The starting design was an 86-residue minibinder against a probable chorismate pyruvate-lyase from Hahella.

Target sequence: MFVEEQLRQLHWHHFQRVPQHVLPSPWRDWVLDRGSLTKRLIETSDGDFRVEVISQRNGFPLPTELEALGLTQRQSCIIREVALICFDQPWVYARSIVPNATLSGSARRLAHLGNKPLGAFLFNAPDMERGPLELTQYHNLFKGELIPGEPLSGWGRRSVFYLGDKPLLVCEFFTPRIISHEQCQEAET

Starting design: MKKTVVRSKEVDDQTVTFKLIREDGKVGAAIEFIDEDGDLRVEFADGREAESIDDLDSVDNLTEEDVEIWAQFYPDVIDELLAEVR

Modelled complex:
Amino acid sequence: MFVEEQLRQLHWHHFQRVPQHVLPSPWRDWVLDRGSLTKRLIETSDGDFRVEVISQRNGFPLPTELEALGLTQRQSCIIREVALICFDQPWVYARSIVPNATLSGSARRLAHLGNKPLGAFLFNAPDMERGPLELTQYHNLFKGELIPGEPLSGWGRRSVFYLGDKPLLVCEFFTPRIISHEQCQEAET
Amino acid sequence: MKKTVVRSKEVDDQTVTFKLIREDGKVGAAIEFIDEDGDLRVEFADGREAESIDDLDSVDNLTEEDVEIWAQFYPDVIDELLAEVR
């Protein structure tokens, strides 16, 4: 799914350090929304929404992902990569890193989500807290994604979620398909 | 010695004004642009908003790191202006 070299080269910045000029609407409205992305995708698609699991494996996070999680030792985590599909097209690609220590109590379900959305679980968890947003701009991040005949480019975000005091990392990469949909809706009204 | 440059550039069919200052090894940057609502906006590299680009007059709270992050978003412009205040 991800072009691994490009994923490793992403630079993540606290959202306040990203110039507002380069992040216009509707990108800004989607990327900085601290609410449930899953809920928003379902609402925007009028329920035409599903999760396609690309891979879920035990693996080693990237150094920047370990740093974000506050982990000082290289360790195996659940690495979950999915596409959030609206109208039969990927609108968002997501990558989640779940340390084994986070798989405790009710959060053990995270290992067995299948095609259920991770966001629905997180935003229904009573002890969930979300850390600050970090943003990245990406180019040519996905294998086989070209529009129109050029590499797909857009904005990604990530934040650490805490279930109690246990962290997990969620990265979400928004595609231009969302932007095209928003522009089409504005032209019809 | 304080060095200042102000430069207007075309970005996405809009004239956008950049300001950089360098003093005592520190650098600051600001941008002035018109937003989607037609309002004039001024933004500093450290995340502050201002009423005027002239409000960027001191580097006491700014670091070159903030300006270098902006260079990733405006590479041709910021690199050129950094060279002018070298």

All structures and binding changes described here were computed rather than measured, and reflect how a predictive model judged each variant's interface.

The binder laid several strands and its first helix against the target, mostly along the stretch from His13 to Arg28. On the strands, binder Val11, Ile31 and Phe33 met target His21, while binder Arg41 and Glu43 reached target Gln20. Along the helix, binder Glu65, Asp66 and Ile69 gathered at target Arg17, and binder Trp70, Phe73 and the adjoining Tyr74 covered target Pro19. Binder Glu36, in a loop, held target Ser25 and Arg28. This sequence served as the initial working design, and each candidate was built on and compared with the best design up to that point.

The first candidate was E65Y+Y74K. Binder Glu65 had formed a salt bridge with target Arg17, and Tyr74 had rested on target Pro19, His21 and Val22, hydrogen bonding to the histidine. The variant showed far poorer predicted binding, and the model could not place it reliably. Lysine lacks the flat face that tyrosine offers to proline and histidine rings, which may have mattered, although the salt bridge was removed at the same time.

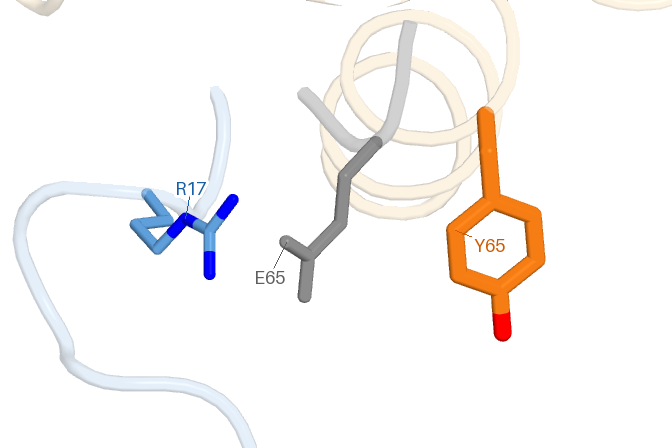
E65Y near target Arg17, with the variant laid onto the earlier design's pose, the old side chain gray, the new one orange and the target's residues blue. The close-ups each come from a single predicted structure, whose polar contacts are dashed; the discussion ignores those that don't recur across predictions.

E43Q altered a strand glutamate that lay against target Pro19 and Gln20 and hydrogen bonded to the backbone of Gln20. Against the target, it was predicted to perform on par with the working design and was not kept. Gln43 preserved the backbone bond and the proline contact, suggesting that the charge was dispensable. Elsewhere, small gains at target Arg17, Gln20 and His21 accompanied the loss of binder Glu65's salt bridge.

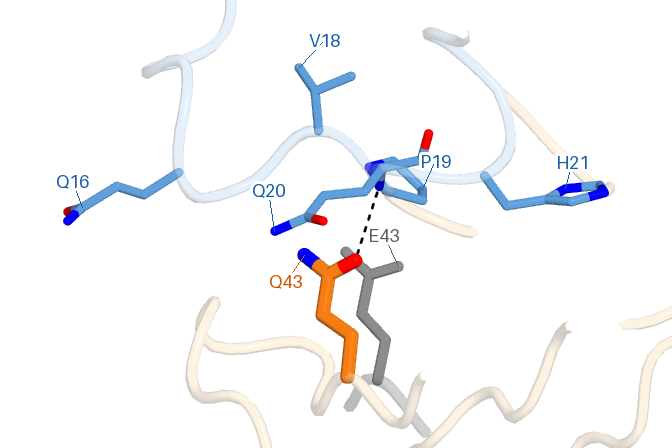
E43Q beside target Val18, Pro19 and Gln20.

In E49N+F73I, binder Glu49 had only grazed target Gln20, whereas Phe73 had filled a patch formed by target Val18, Pro19, Val22, Gln137 and Trp155. The pair was predicted to make a far looser binder, with no dependable bound structure. Isoleucine is hydrophobic but shorter than phenylalanine, and probably could not span the patch, though the swap was not tested alone.

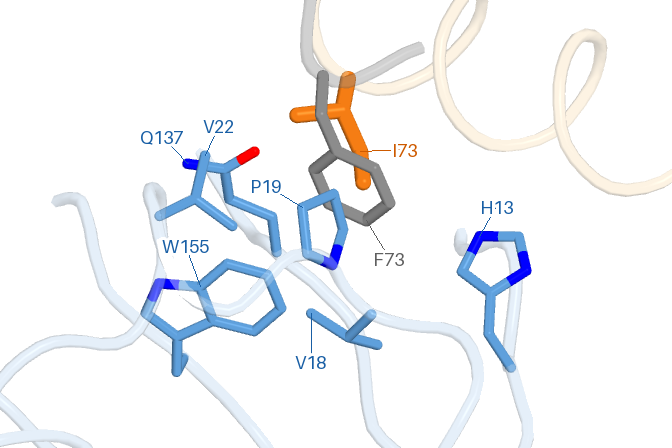
F73I among target Val18, Pro19, Val22, Gln137 and Trp155.

D66E+I69Y changed the binder helix where Asp66 paired with target Arg17 and Ile69 leaned on target His13 and Arg17. Predicted engagement remained steady, and the working design stood. Glu66 kept the salt bridge, and Tyr69 kept the packing while adding a hydrogen bond to His13. These may have been offset by the loss of binder Glu65's salt bridge, Gln72's bond to target His13 and Phe73's contact with target Trp155.

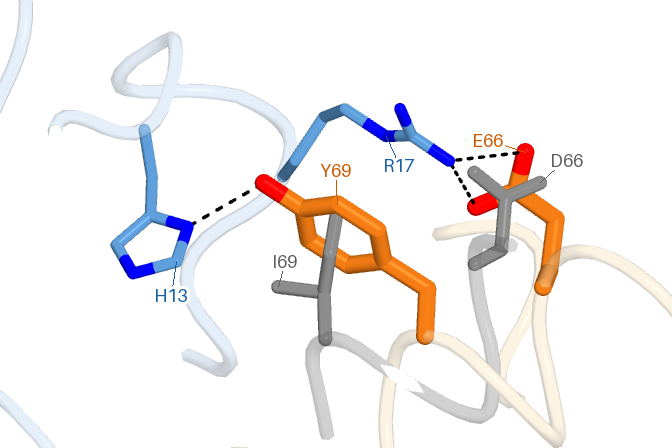
I69Y and D66E facing target His13 and Arg17.

E36Q+E43Q neutralized two binder acids: Glu36, which bonded to the backbone of target Ser25 and paired with Arg28, and again Glu43, beside target Pro19 and Gln20. Set against the working design, the candidate was computed to be equivalent and was not adopted. Gln36 gave up the salt bridge but retained the Ser25 bond and settled against target Pro24, while Gln43 bonded to the backbone of target Val18 as well as Gln20. Neither charge appeared essential when an amide could supply hydrogen bonds.

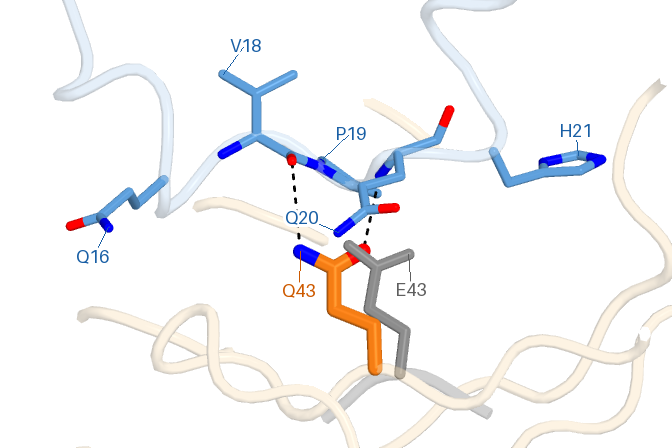
E43Q along target Val18, Pro19 and Gln20.

D66W+F73G replaced the aspartate paired with target Arg17 and the phenylalanine seated between target Pro19 and Trp155. The variant showed much poorer binding in the prediction and found no reliable placement. Glycine would leave the hydrophobic patch uncovered and tends to destabilize helices, while the bulky tryptophan at position 66 may have added to the damage.

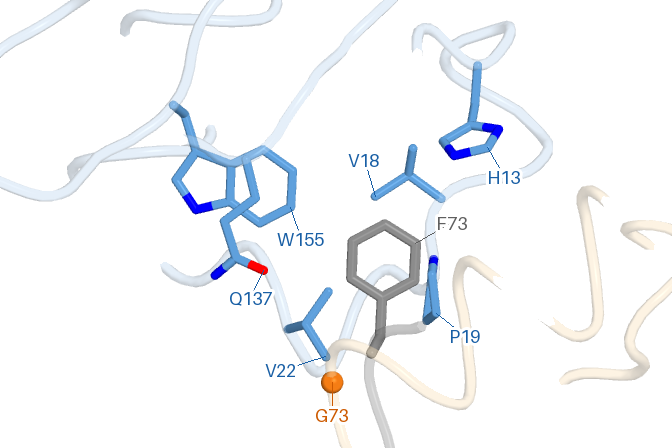
F73G near target Val18, Pro19, Val22 and Trp155, with the variant laid onto the earlier design's pose.

R41H+F73N exchanged binder Arg41, a hydrogen bond partner of target Gln20, together with the same phenylalanine. It was predicted to perform far worse than the working design, and its position on the target was uncertain. A small polar amide is a poor match for valine, proline and tryptophan. Every candidate lacking Phe73 had carried a second swap, but their shared decline pointed to a need for the ring.

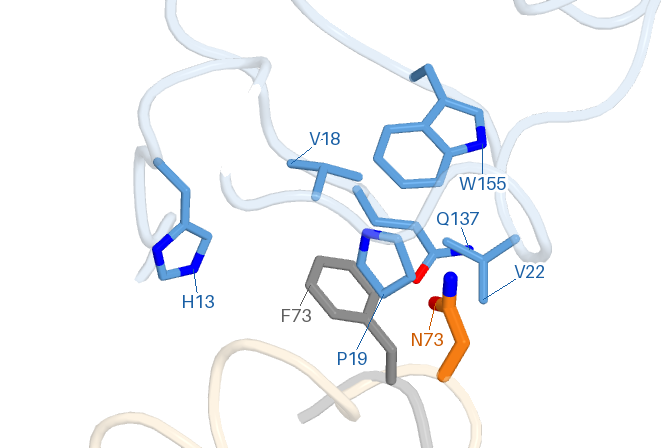
F73N near target Val18, Pro19, Val22 and Trp155, with the variant laid onto the earlier design's pose.

I69M acted alone on the binder isoleucine lying against target His13 and Arg17. The swap was expected to make a looser binder, and no trustworthy complex emerged to explain why. Since tyrosine had been tolerated here alongside D66E, the position may prefer a stiffer side chain, branched or aromatic, to flexible methionine.

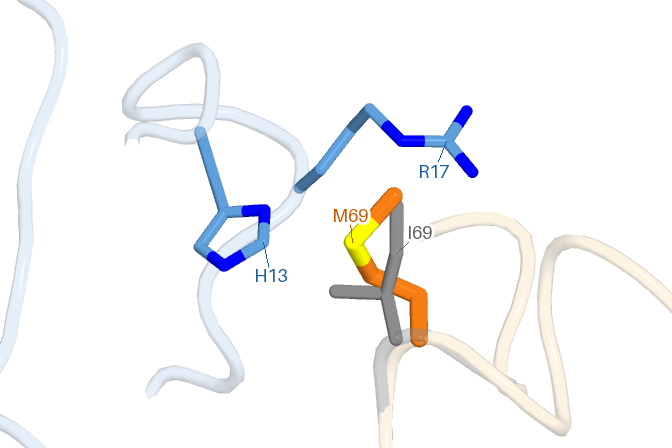
I69M beside target His13 and Arg17.

E49R+Y74L combined a charge reversal at binder Glu49, on the fringe of target Gln20, with replacement of the tyrosine covering target Pro19, His21 and Val22. Modelled engagement faded sharply, leaving no credible pose. Leucine, like lysine before it, offered neither an aromatic face nor a hydroxyl for His21. That common loss was a plausible cause, although Arg49 could have contributed.

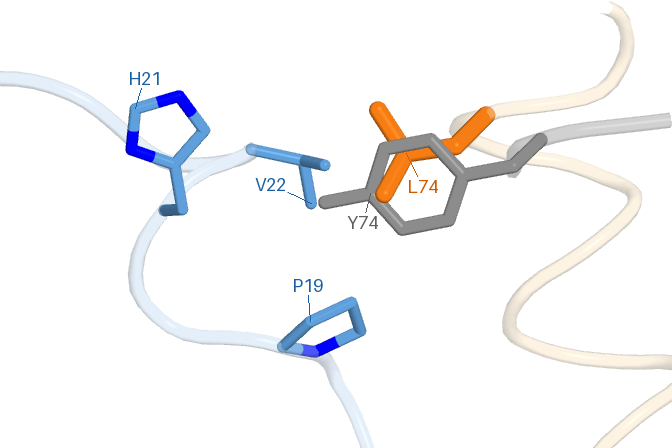
Y74L near target Pro19, His21 and Val22.

F33W enlarged the binder strand residue that rested on target His21. Compared with the working design, its predicted binding was stronger, and it became the new working design. Trp33 lay across both Gln20 and His21 of the target, and binder Val16 also met His21, though Glu43 lost contact with target Pro19. The broader indole ring probably covered the neighbouring amide and imidazole more fully than phenylalanine could.

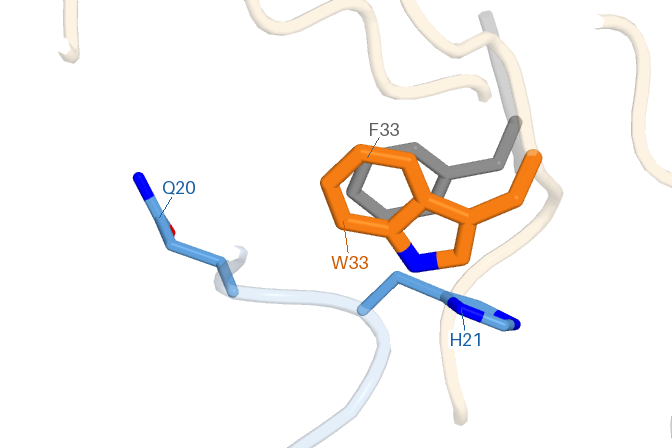
F33W against target Gln20 and His21.

On this background came E43Q+D66G, changing the glutamate bonded to the backbone of target Gln20 and the aspartate paired with target Arg17. The variant showed better predicted binding, and both swaps were carried forward. Gln43 bonded to the backbone of target Val18 and Gln20 and regained Pro19, while Gly66 scarcely reached Arg17. Binder Gln14 gained a hydrogen bond to target His21, and Trp70 one to the backbone of Arg17. Glutamine can both donate and accept hydrogen bonds, which suits exposed backbone, but E43Q alone had earlier been neutral. The gain may therefore have depended on Trp33 or on room freed by Gly66.

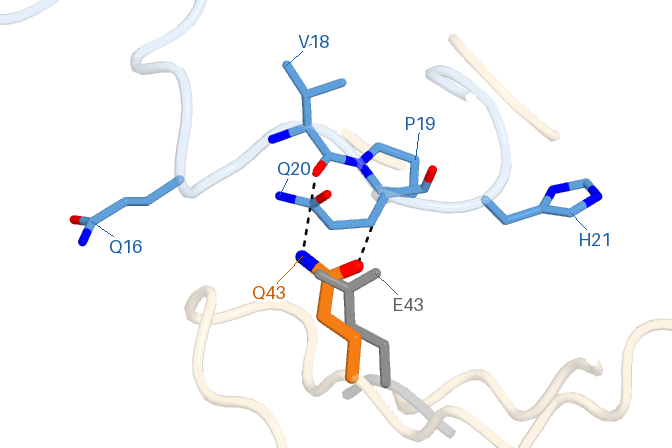
E43Q next to target Val18, Pro19 and Gln20.

Q14T+Q72E replaced two binder glutamines, which hydrogen bonded to target His21 and His13 respectively. The candidate was predicted to outperform the working design and took its place. Thr14 now rested against His21, which gained a hydrogen bond with the backbone of binder Val11. Glu72 bonded to both His11 and His13 of the target and packed against His11. A carboxylate is a good acceptor for histidine donors, so it plausibly helped, but its share could not be separated from that of Thr14.

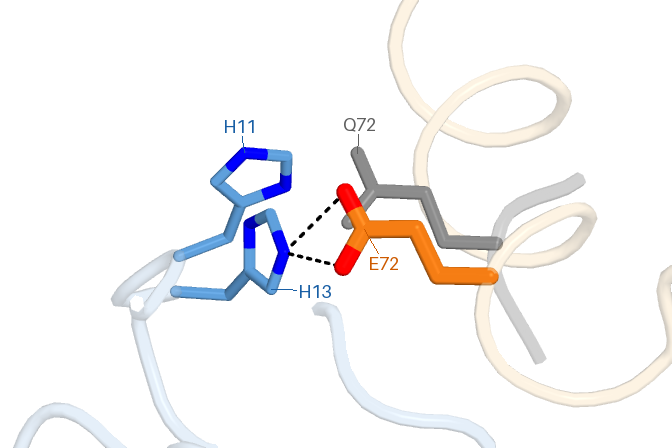
Q72E with target His11 and His13.

W70F shrank the binder helix residue that covered target Pro19 and bonded to the backbone of Arg17. The swap was predicted to make the binder neither tighter nor looser, and Trp70 was retained. Phe70 still covered the proline but could not form the hydrogen bond, implying that the ring mattered more than the indole nitrogen.

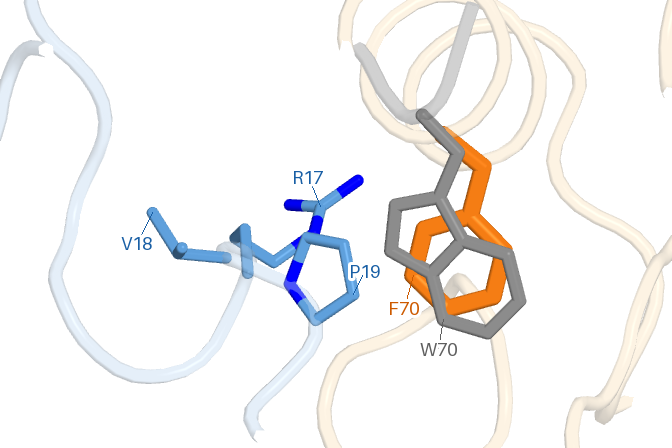
W70F beside target Arg17, Val18 and Pro19.

G47R+E72Q changed a binder loop glycine at the edge of target Gln16 and Arg17, and reverted the glutamate bonded to target His11 and His13. Predicted engagement fell steeply. Arg47 touched Gln16 but brought its positive charge close to Arg17, and Gln72 held only His13. Binder Gln43 also lost a bond to the backbone of target Gln16. Charge repulsion and the release of His11 were both reasonable explanations.

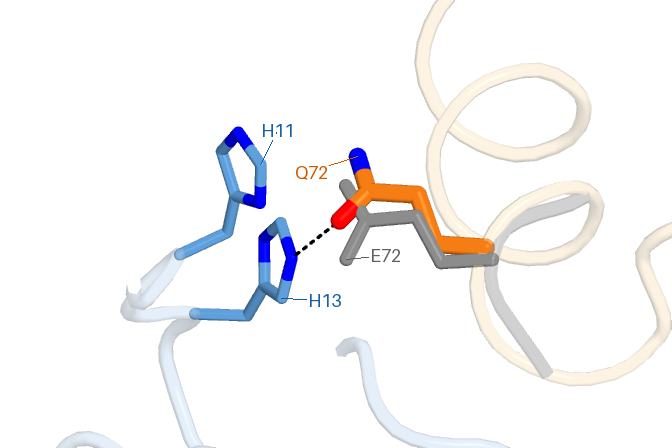
E72Q near target His11 and His13.

I69E+W70V altered adjacent helix residues, the isoleucine on target His13 and Arg17 and the tryptophan over target Pro19. Relative to the working design, the computed interaction was far weaker. Glu69 hydrogen bonded to His13 but no longer packed on it, and Val70 hardly reached Pro19. New bonds from binder Arg41 and Glu49 to target Gln20 did not compensate. As phenylalanine had sufficed at position 70, uncovering the proline was a likely factor, perhaps compounded by a flexible, charged side chain at 69.

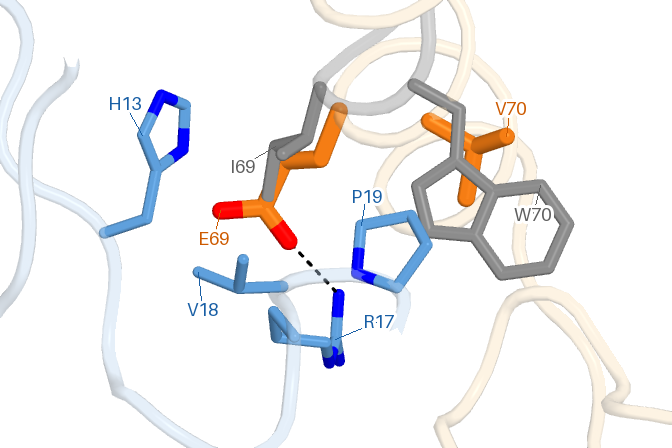
I69E and W70V facing target His13, Arg17 and Pro19.

D12P+D46S changed two binder loop aspartates that made only glancing contact with target His21 and Arg17, respectively. The variant showed far poorer predicted binding and could not be positioned with confidence. Such sparse contacts did not explain the result, although proline may have distorted the turn between binder Val11 and Thr14, both of which met His21.

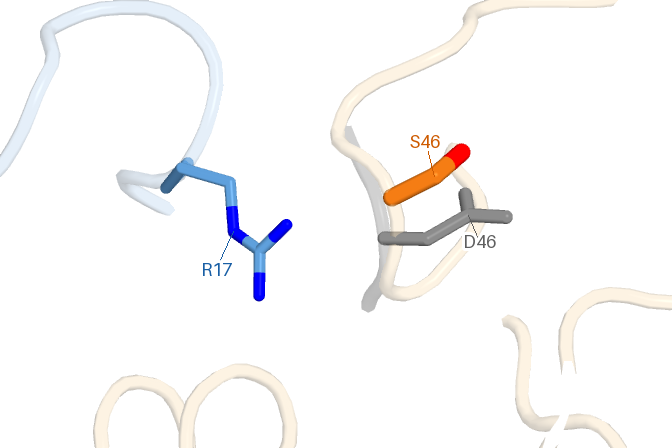
D46S near target Arg17.

W33Q replaced the tryptophan spanning target Gln20 and His21. Against the target, it was predicted to perform far worse than the working design. Gln33 touched only His21, and new polar links from binder Glu49 to target Gln20 and from binder Glu65 to target Arg17 did not make up the difference. The order at this position, tryptophan above both phenylalanine and glutamine, suggested that a broad aromatic surface was what counted.

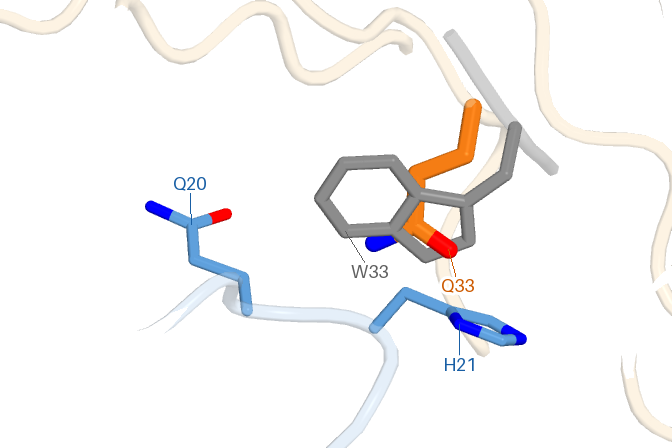
W33Q beside target Gln20 and His21.

The best design overall thus carried Q14T+F33W+E43Q+D66G+Q72E. It had a confidently modelled interface and was predicted to bind far better than the starting design.

Final design: MKKTVVRSKEVDDTTVTFKLIREDGKVGAAIEWIDEDGDLRVQFADGREAESIDDLDSVDNLTEEGVEIWAEFYPDVIDELLAEVR

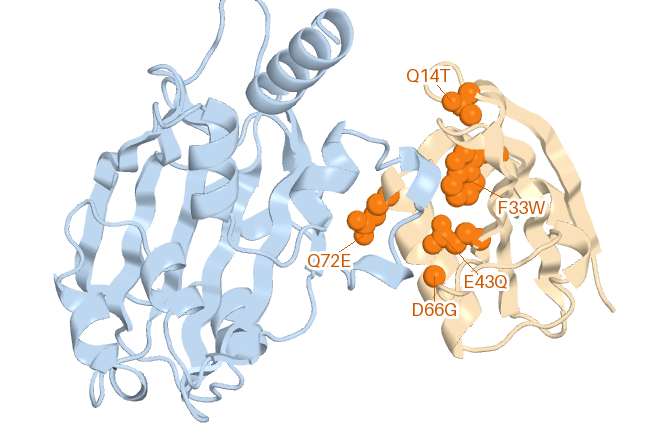
The whole final complex, with the target pale blue, the binder pale orange and the side chains that differ from the start shown as orange spheres.

Taken together, the predictions favored aromatic cover over the target's Val18 to Val22 segment. The clearest case was tryptophan at binder position 33, across target Gln20 and His21. Evidence from paired swaps also supported Phe73 in the patch reaching target Trp155, and Tyr74 against target Pro19, His21 and Val22, while either tryptophan or phenylalanine served at position 70. Position 69 accepted isoleucine or tyrosine against target His13 and Arg17. Around this core, the favored polar groups were glutamine at 43 along the target backbone and glutamate at 72 between the target histidines, adopted together with Gly66 and Thr14 respectively. Salt bridges to target Arg17 and Arg28 appeared expendable. The predictions argued against non-aromatic replacements for the core rings and against methionine at 69, and, less certainly, against positive charge near target Arg17 or disturbing the binder loops at positions 12 and 46.